Refining a nanobody against a DUF3783 domain

The target was a DUF3783 domain-containing protein from Lachnospiraceae, possibly a single domain of it, and the binder was a 112-residue nanobody. All structures and outcomes here came from computation, and none was measured in an experiment.

Target sequence: MIKTNGEQVLLYGMKDLEKERRLKGILIRMGVRIKNVSFTQCGEKVGYLAGIKGFEPNVSMEEKEPVQEEMMILKGFSNMRLDLLLKEMKKNNARVDLKAIITENNQHWNLWELSEELRKEHEAMKQS

Starting nanobody: EVQLVESGGGLVQAGGSLRLSCVASGITLANSFTAWYRQPPGNERDWVATIYRDDSAYADSVKGRFTVSRDNAKNTLYLQMNSLEPEDTATYYCWDNRAKIWGQGTLVTVSS

Co-folded model of the target and the binder:
Amino acid sequence: MIKTNGEQVLLYGMKDLEKERRLKGILIRMGVRIKNVSFTQCGEKVGYLAGIKGFEPNVSMEEKEPVQEEMMILKGFSNMRLDLLLKEMKKNNARVDLKAIITENNQHWNLWELSEELRKEHEAMKQS
Amino acid sequence: EVQLVESGGGLVQAGGSLRLSCVASGITLANSFTAWYRQPPGNERDWVATIYRDDSAYADSVKGRFTVSRDNAKNTLYLQMNSLEPEDTATYYCWDNRAKIWGQGTLVTVSS
Repeated sequence: MIKTNGEQVLLYGMKDLEKERRLKGILIRMGVRIKNVSFTQCGEKVGYLAGIKGFEPNVSMEEKEPVQEEMMILKGFSNMRLDLLLKEMKKNNARVDLKAIITENNQHWNLWELSEELRKEHEAMKQS
Repeated sequence: EVQLVESGGGLVQAGGSLRLSCVASGITLANSFTAWYRQPPGNERDWVATIYRDDSAYADSVKGRFTVSRDNAKNTLYLQMNSLEPEDTATYYCWDNRAKIWGQGTLVTVSS
């Protein structure tokens, strides 16, 4: 379990300005820190993007097509706070399909790797 | 009706420049992932450049020579291509991720 100070959400690639406004409103009201991630940072590790100690910027980033999907990356949430966030997002029509909680494993992935795993998880959930 | 229409392709000598345009109708390009792709003769369609909000990204093969930009008032995506090489010969396509549509393409031929 990663121990971090405070709740943070990394937002990537939001495509709908009104939805983004509603989502950020929820996060602000909950006291959650917001970090907007540039699509030029797809090669950076999640841990670096989230400011986790011990991560350095990727000095040999591959230049390839950026991820073109909306993503939320969550740091520092308890189960209860995560449940509240998800309920508020549903209530306010602020759905983001690809969501991840930072783990010991995925903090070492870049956004291309993370998005691929989230895509697989999202497709599996549609069948349940 | 939703459309993307590319223009500005043509024949140019190596070392030359061209500017491609992609005019969108029926959709707004602002705040969308909008990209250029190219398909060399007999090959797969390859990513060239993407613009989203204030950021742009480029394939290694074009970095430093090509510049993508968007004019939101004209709802138009541009690709400025400088220092063209024969390997840049391809049909260039505009793509918008919000609408999930392609343009019909514009042919660029770079002669040696």

Residues are numbered sequentially along each chain, with no antibody numbering scheme. The starting design sat mostly on target loops. Its Phe33 in CDR1 and Tyr52 in CDR2 lay against the target's Gly13 and Phe39, while its Arg53 reached the target's helical Glu20. CDR3 faced the target's Lys15 and Gln68, and framework residues Tyr37 and Trp47 met the target loop around Glu65. Each mutant was compared with the baseline, the best design up to that point. All swaps were in the nanobody.

Mutant 1. Asp55Asn/Asn97Arg/Lys100Leu changed CDR2 and CDR3. Asp55 had hydrogen-bonded to target Ser38, Asn97 had done so to target Lys15 and Gln68, and Lys100 had sat near that same lysine. This mutant was predicted to bind far worse. The model could not place it reliably. An arginine facing target Lys15 may have been repelled, though the swaps could not be judged separately.

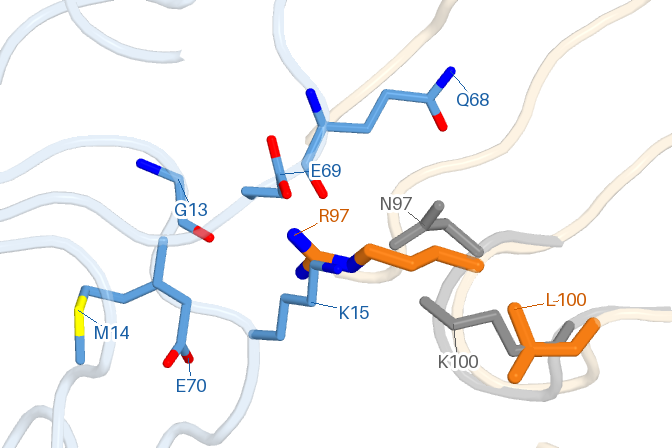
Asn97Arg/Lys100Leu laid onto the baseline's pose near target Lys15 and Gln68, with old side chains gray, new ones orange and target residues blue. Only one of the repeated predictions is pictured each time, with dashes for its possible hydrogen bonds; the text follows the consensus of the predictions, so the two can differ.

Mutant 2. Phe33Leu/Tyr52Gln replaced both aromatic rings lying on target Gly13 and Phe39. Phe33 had also touched target Lys15 and Gln68, and Tyr52 had hydrogen-bonded to the backbone of target Met14. Predicted binding deteriorated. The new side chains kept only Phe39, and the nanobody's hydrogen bonds to Lys15 disappeared, although Asn97 gained one to the Gln68 backbone. The smaller pair probably covered this patch less fully.

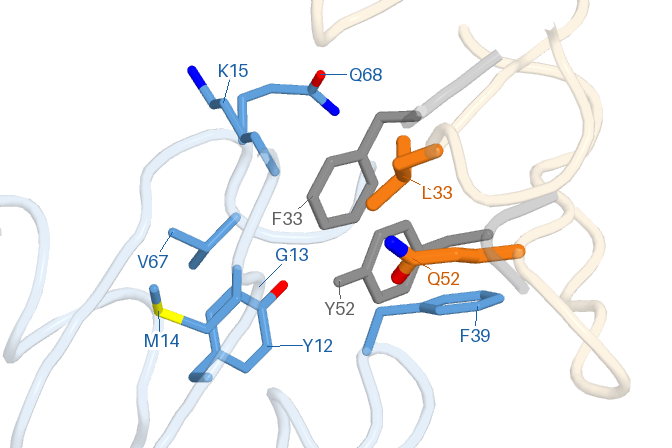
Phe33Leu/Tyr52Gln with target Gly13, Met14, Lys15, Phe39 and Gln68.

Mutant 3. Ile51Tyr/Arg53Ile/Asp55Arg reworked CDR2. Ile51 had only grazed target Phe39, Arg53 had formed a salt bridge with target Glu20 and a hydrogen bond to the Met14 backbone, and Asp55 had bonded to target Ser38. In the model, this mutant greatly underperformed the baseline. No dependable pose emerged, perhaps because the polar contacts on both sides of the loop's tip were disturbed together.

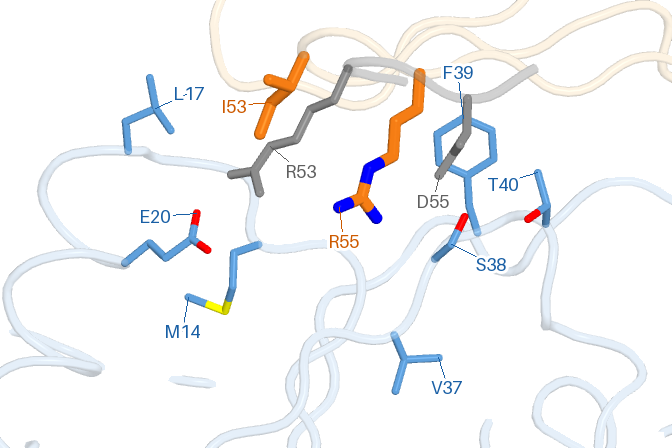
Arg53Ile/Asp55Arg with target Met14, Glu20, Ser38 and Phe39.

Mutant 4. Thr34Val exchanged a hydroxyl for a methyl group at a CDR1 position with no consistent target contact. Computed binding stayed about where it was. Valine made no lasting contact either, and its similar shape probably left the loop undisturbed.

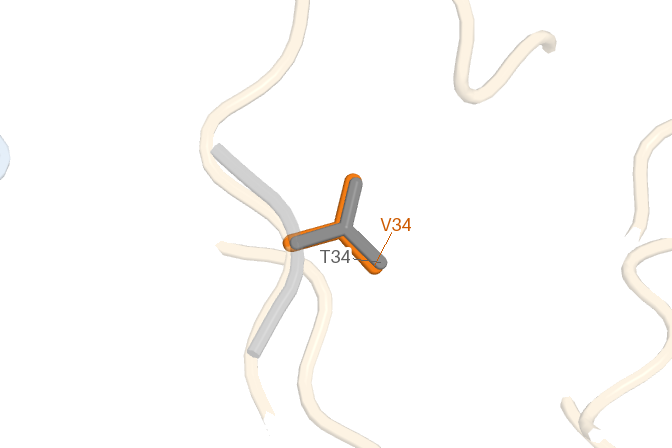
Thr34Val, with no target residue near enough to be drawn.

Mutant 5. Asn31Trp put a large ring in CDR1, where asparagine had rested on target Leu17. On this prediction, the swap would make binding about the same. Tryptophan also rested on Leu17 and found no new partner, suggesting that the position had room to spare but little to offer.

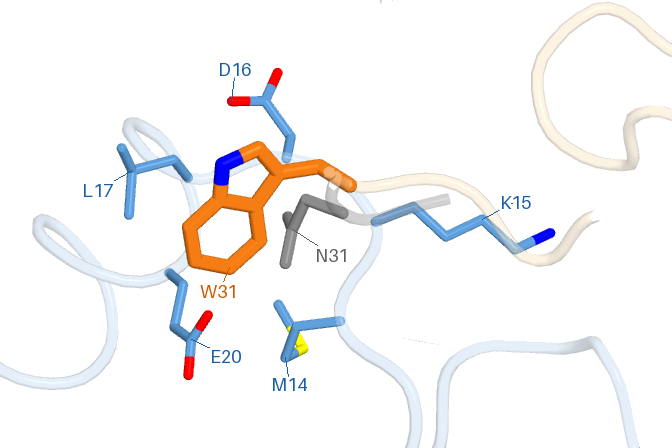
Asn31Trp beside target Lys15, Asp16 and Leu17.

Mutant 6. Tyr52Trp/Arg53Tyr/Trp95Leu altered the ring over target Gly13 and Phe39, the arginine paired with target Glu20, and a CDR3 tryptophan that had hydrogen-bonded to target Gln68. The mutant was expected to bind far worse. Its position on the target was uncertain. Tryptophan may have been too bulky at 52, but the other swaps could equally have contributed.

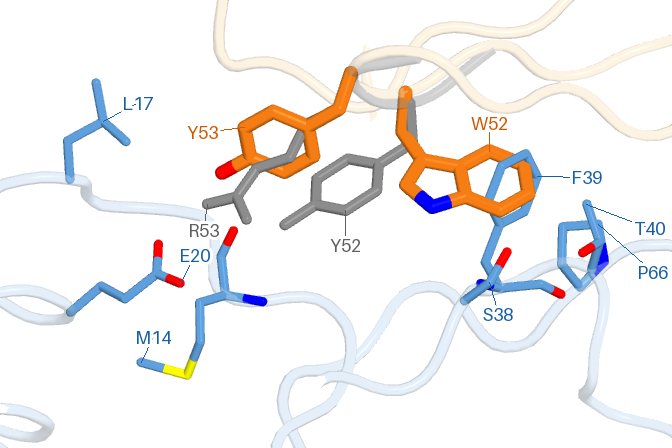
Tyr52Trp/Arg53Tyr laid onto the baseline's pose near target Met14, Glu20 and Phe39.

Mutant 7. Arg53Ile was made alone, replacing the side chain that had engaged target Glu20 and the Met14 backbone. Modelled binding deteriorated sharply. No trustworthy complex was found. Isoleucine is short and branched and its side chain cannot donate a hydrogen bond, so it probably left these polar groups unpartnered. This swap alone could have accounted for mutant 3.

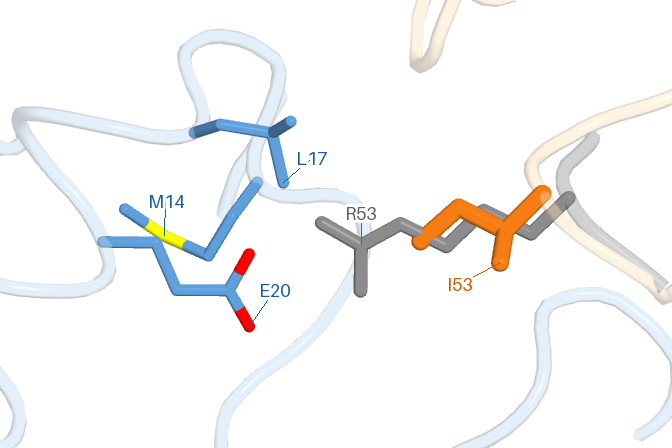
Arg53Ile with target Met14, Leu17 and Glu20.

Mutant 8. Phe33Glu/Ala57Ser made two nonpolar residues polar. Both had touched target Phe39, and Phe33 had also covered target Gly13, Lys15 and Gln68. The mutant's predicted binding fell far short of the baseline's. The model settled on no clear pose. Burying a carboxylate beside Phe39 would probably be costly, although the serine's share was unknown.

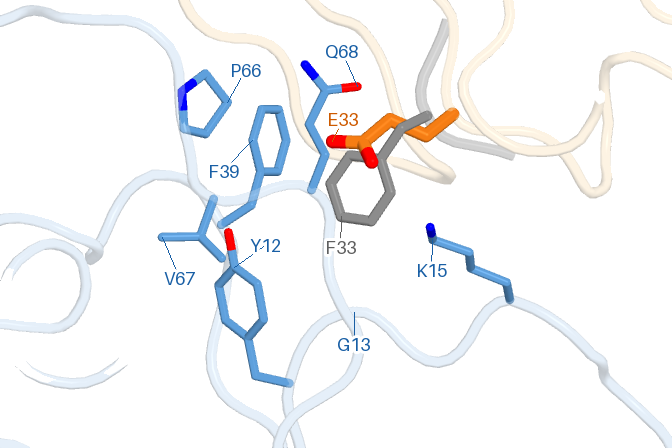
Phe33Glu laid onto the baseline's pose among target Gly13, Lys15, Phe39 and Gln68.

Mutant 9. Asn97Asp added a negative charge in CDR3, where asparagine had hydrogen-bonded to target Lys15 and Gln68. Here, computed binding got better. Aspartate gave up Gln68 but formed a salt bridge with Lys15. Complementing the lysine's charge with almost no change in shape was the likely benefit. This mutant became the baseline.

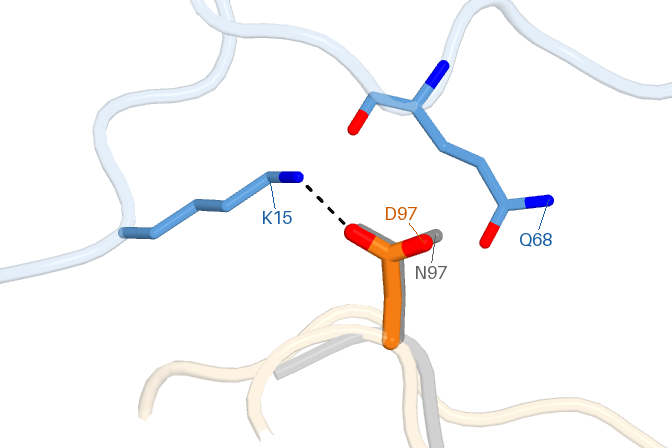
Asn97Asp with target Lys15 and Gln68.

Mutant 10. Asp55Ser/Ala57Glu moved a negative charge along CDR2. Asp55 had bonded to target Ser38, and both old residues had touched target Phe39. On this prediction, the pair would make binding much weaker. The complex could not be modelled with confidence. Serine may have been too short to reach Ser38, or glutamate too large and polar beside Phe39.

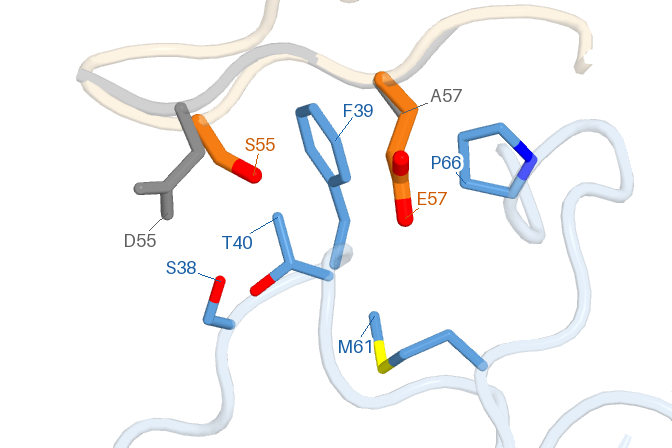
Asp55Ser/Ala57Glu laid onto the baseline's pose near target Ser38, Phe39 and Thr40.

Mutant 11. Phe33His/Tyr52Met/Asp97Glu changed the rings over target Gly13 and Phe39 and lengthened the acid paired with target Lys15. This mutant was predicted to bind worse. Glu97 kept the salt bridge and touched target Gln68, but His33 merely brushed target Val67 and Gln68, and Met52 retained only Phe39. The nanobody's Lys63 also lost its salt bridge to target Glu63. As in mutant 2, thinner coverage around Gly13 was a plausible cause.

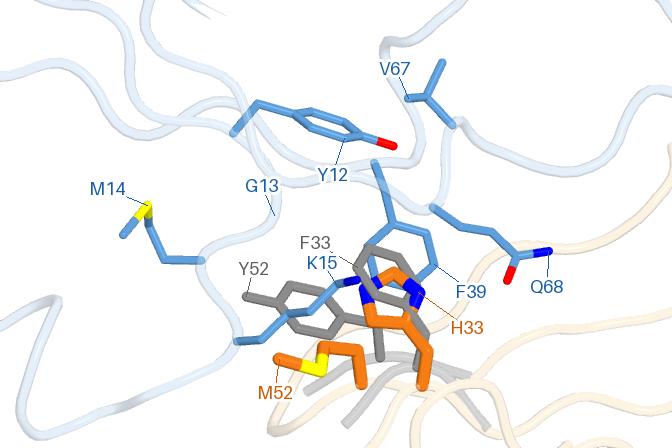
Phe33His/Tyr52Met with target Gly13, Phe39, Val67 and Gln68.

Mutant 12. Asn31Pro placed a rigid residue at the CDR1 contact with target Leu17. Predicted binding remained comparable. Proline kept that contact, as tryptophan had, so the position appeared tolerant of very different shapes.

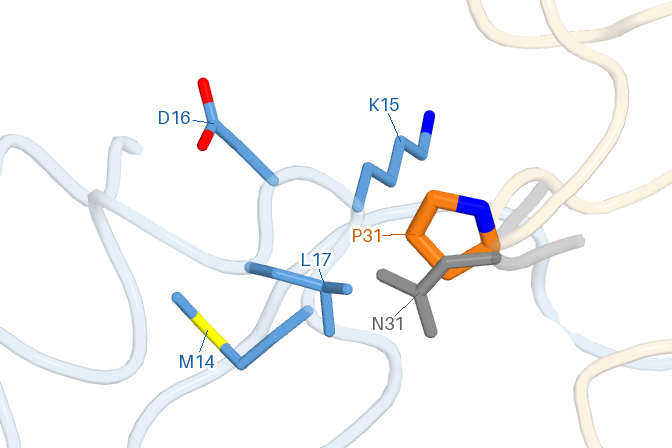
Asn31Pro beside target Lys15, Asp16 and Leu17.

Mutant 13. Ile51Asn/Arg53Ile/Asp97Gly replaced a residue at the fringe of target Phe39 and the partners of target Glu20 and Lys15. The modelled mutant underperformed the baseline by a wide margin. It had no reliable pose. Neither salt bridge could have survived, and since Arg53Ile had been so damaging alone, little could be inferred about the other swaps.

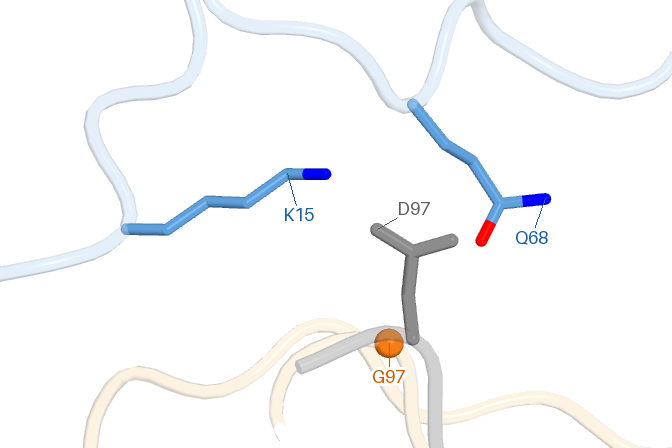
Asp97Gly laid onto the baseline's pose near target Lys15 and Gln68.

Mutant 14. Tyr52Phe/Arg53Tyr/Ser56Gly removed the hydroxyl bonded to the target's Met14 backbone, the charge paired with target Glu20, and a side chain skimming target Phe39 and Thr40. Expected binding stayed roughly where it was. Phe52 still covered target Gly13 and Phe39, while Tyr53 bonded to the Met14 backbone and leaned on target Leu17. Gly56 stayed at the margin, and hydrogen bonds from Tyr37 to target Gln68 and from Asp55 to target Ser38 were lost. The Glu20 salt bridge was thus dispensable in this setting, perhaps because tyrosine, unlike isoleucine, offered reach and a hydrogen-bond donor. The baseline was kept.

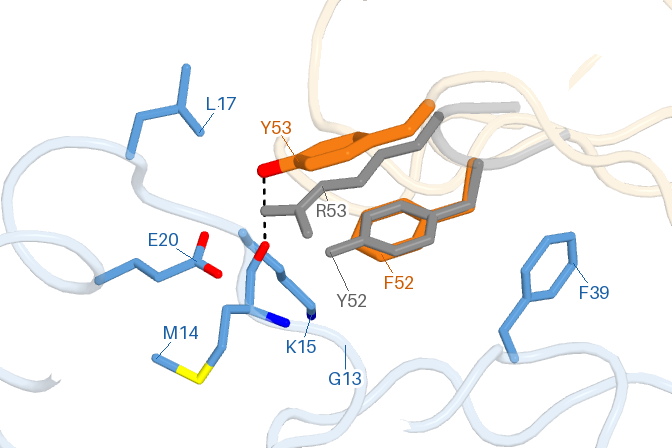
Tyr52Phe/Arg53Tyr with target Gly13, Met14, Leu17, Glu20 and Phe39.

Mutant 15. Asn31Phe/Phe33Glu/Trp95Leu changed the contact with target Leu17, the ring between target Gly13 and Gln68, and a tryptophan that now only grazed Gln68. On this prediction, the swaps would make binding far weaker. No convincing pose was obtained. Position 31 had been tolerant, so suspicion fell on Glu33 and Leu95, each of which had appeared in another heavily weakened mutant.

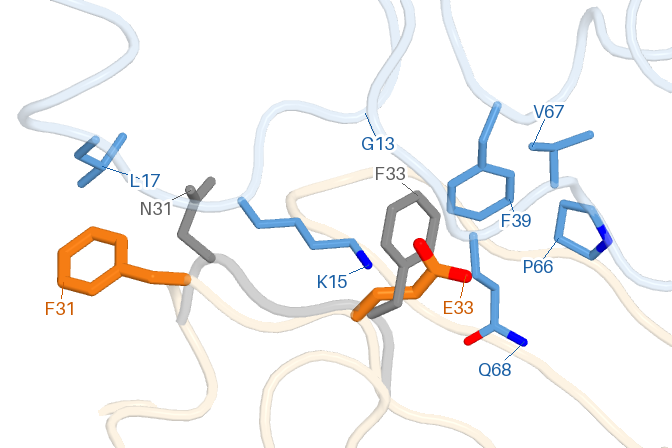
Asn31Phe/Phe33Glu laid onto the baseline's pose near target Lys15, Leu17, Phe39 and Gln68.

Mutant 16. Phe33Met/Asp55Glu replaced the ring touching target Gly13, Lys15, Phe39 and Gln68, and lengthened the acid bonded to target Ser38. This mutant was predicted to bind better. Glu55 kept its hydrogen bond and its contact with Phe39, and also packed against Ser38. Met33 touched only Gln68, while Thr50 lost target Pro66 and Arg98 lost the Lys15 backbone. The longer acid may have fitted better, but the contacts did not readily explain the gain. Both swaps entered the baseline.

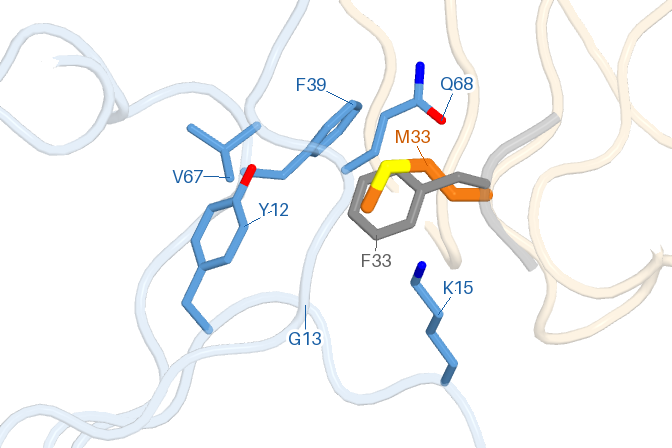
Phe33Met with target Gly13, Lys15, Phe39 and Gln68.

Mutant 17. Tyr52Phe/Tyr58Asp/Trp95Arg changed the tyrosine bonded to the target's Met14 backbone, another that brushed target Glu63, and the tryptophan then hydrogen-bonded to target Gln68. Computed binding improved. Phe52 covered target Gly13, Lys15 and Phe39, Asp58 just reached target Met61, and Arg95 had no stable contact. Met33 gained Lys15 and Trp47 gained Met61 and Glu63, while Tyr37 lost its bond to Gln68, Glu55 its packing on Ser38, and Ala57 its contact with target Pro66. A small resettling of the interface may have helped, but no single swap could be credited. All three were kept.

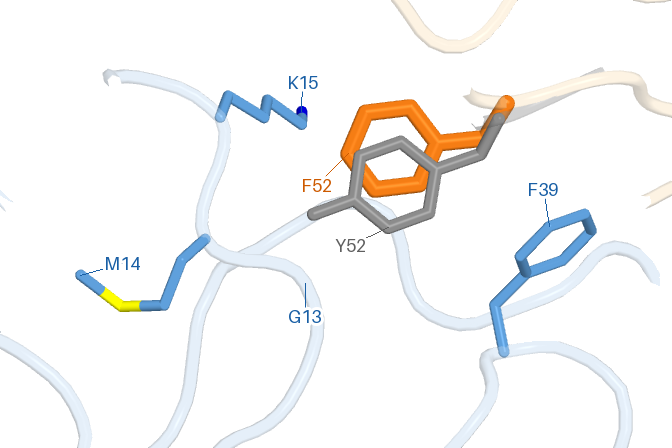
Tyr52Phe with target Gly13, Met14, Lys15 and Phe39.

Mutant 17 was the best design overall, carrying Phe33Met/Tyr52Phe/Asp55Glu/Tyr58Asp/Trp95Arg/Asn97Asp. It was predicted to bind far better than the starting design, with a confidently modelled interface.

Final nanobody: EVQLVESGGGLVQAGGSLRLSCVASGITLANSMTAWYRQPPGNERDWVATIFRDESADADSVKGRFTVSRDNAKNTLYLQMNSLEPEDTATYYCRDDRAKIWGQGTLVTVSS

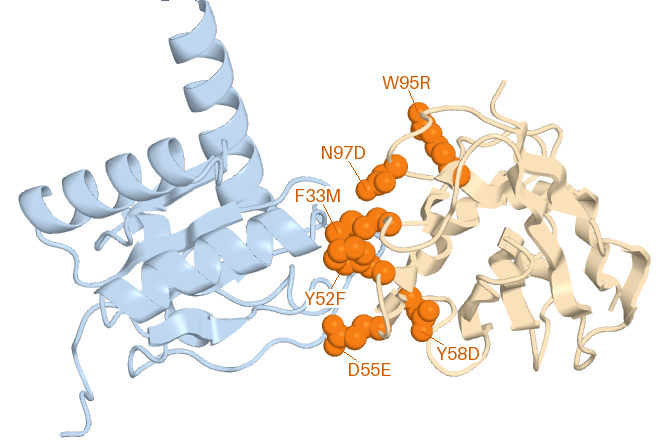
The whole final complex, with the target pale blue, the nanobody pale orange and side chains that differ from the start as orange spheres.

The predictions favored an acid at nanobody position 97 opposite target Lys15, with aspartate the only improvement traced to a single swap. At 53 they favored a long hydrogen-bond donor toward the target's Met14 backbone, either arginine, which also paired with Glu20, or possibly tyrosine. On the evidence of combined swaps, the patch around target Gly13, Lys15 and Phe39 suited phenylalanine or tyrosine at 52 and methionine or phenylalanine at 33, while target Ser38 suited an acid at 55.

The final model also relied on residues that were never varied. The nanobody's Tyr37 hydrogen-bonded to target Glu65, its Trp47 and Thr50 packed against target Pro66, and its Asp60 and Ser61 bonded to the target loop from Ser60 to Glu63. Nanobody positions 31 and 34 offered no predicted gain with the swaps tried. The clearest thing to avoid was isoleucine at 53. Less certainly, the predictions disfavored glutamate at 33, leucine at 95, arginine at 97, loss of the acid at 55, and replacing the small Ala57 with a polar residue beside target Phe39.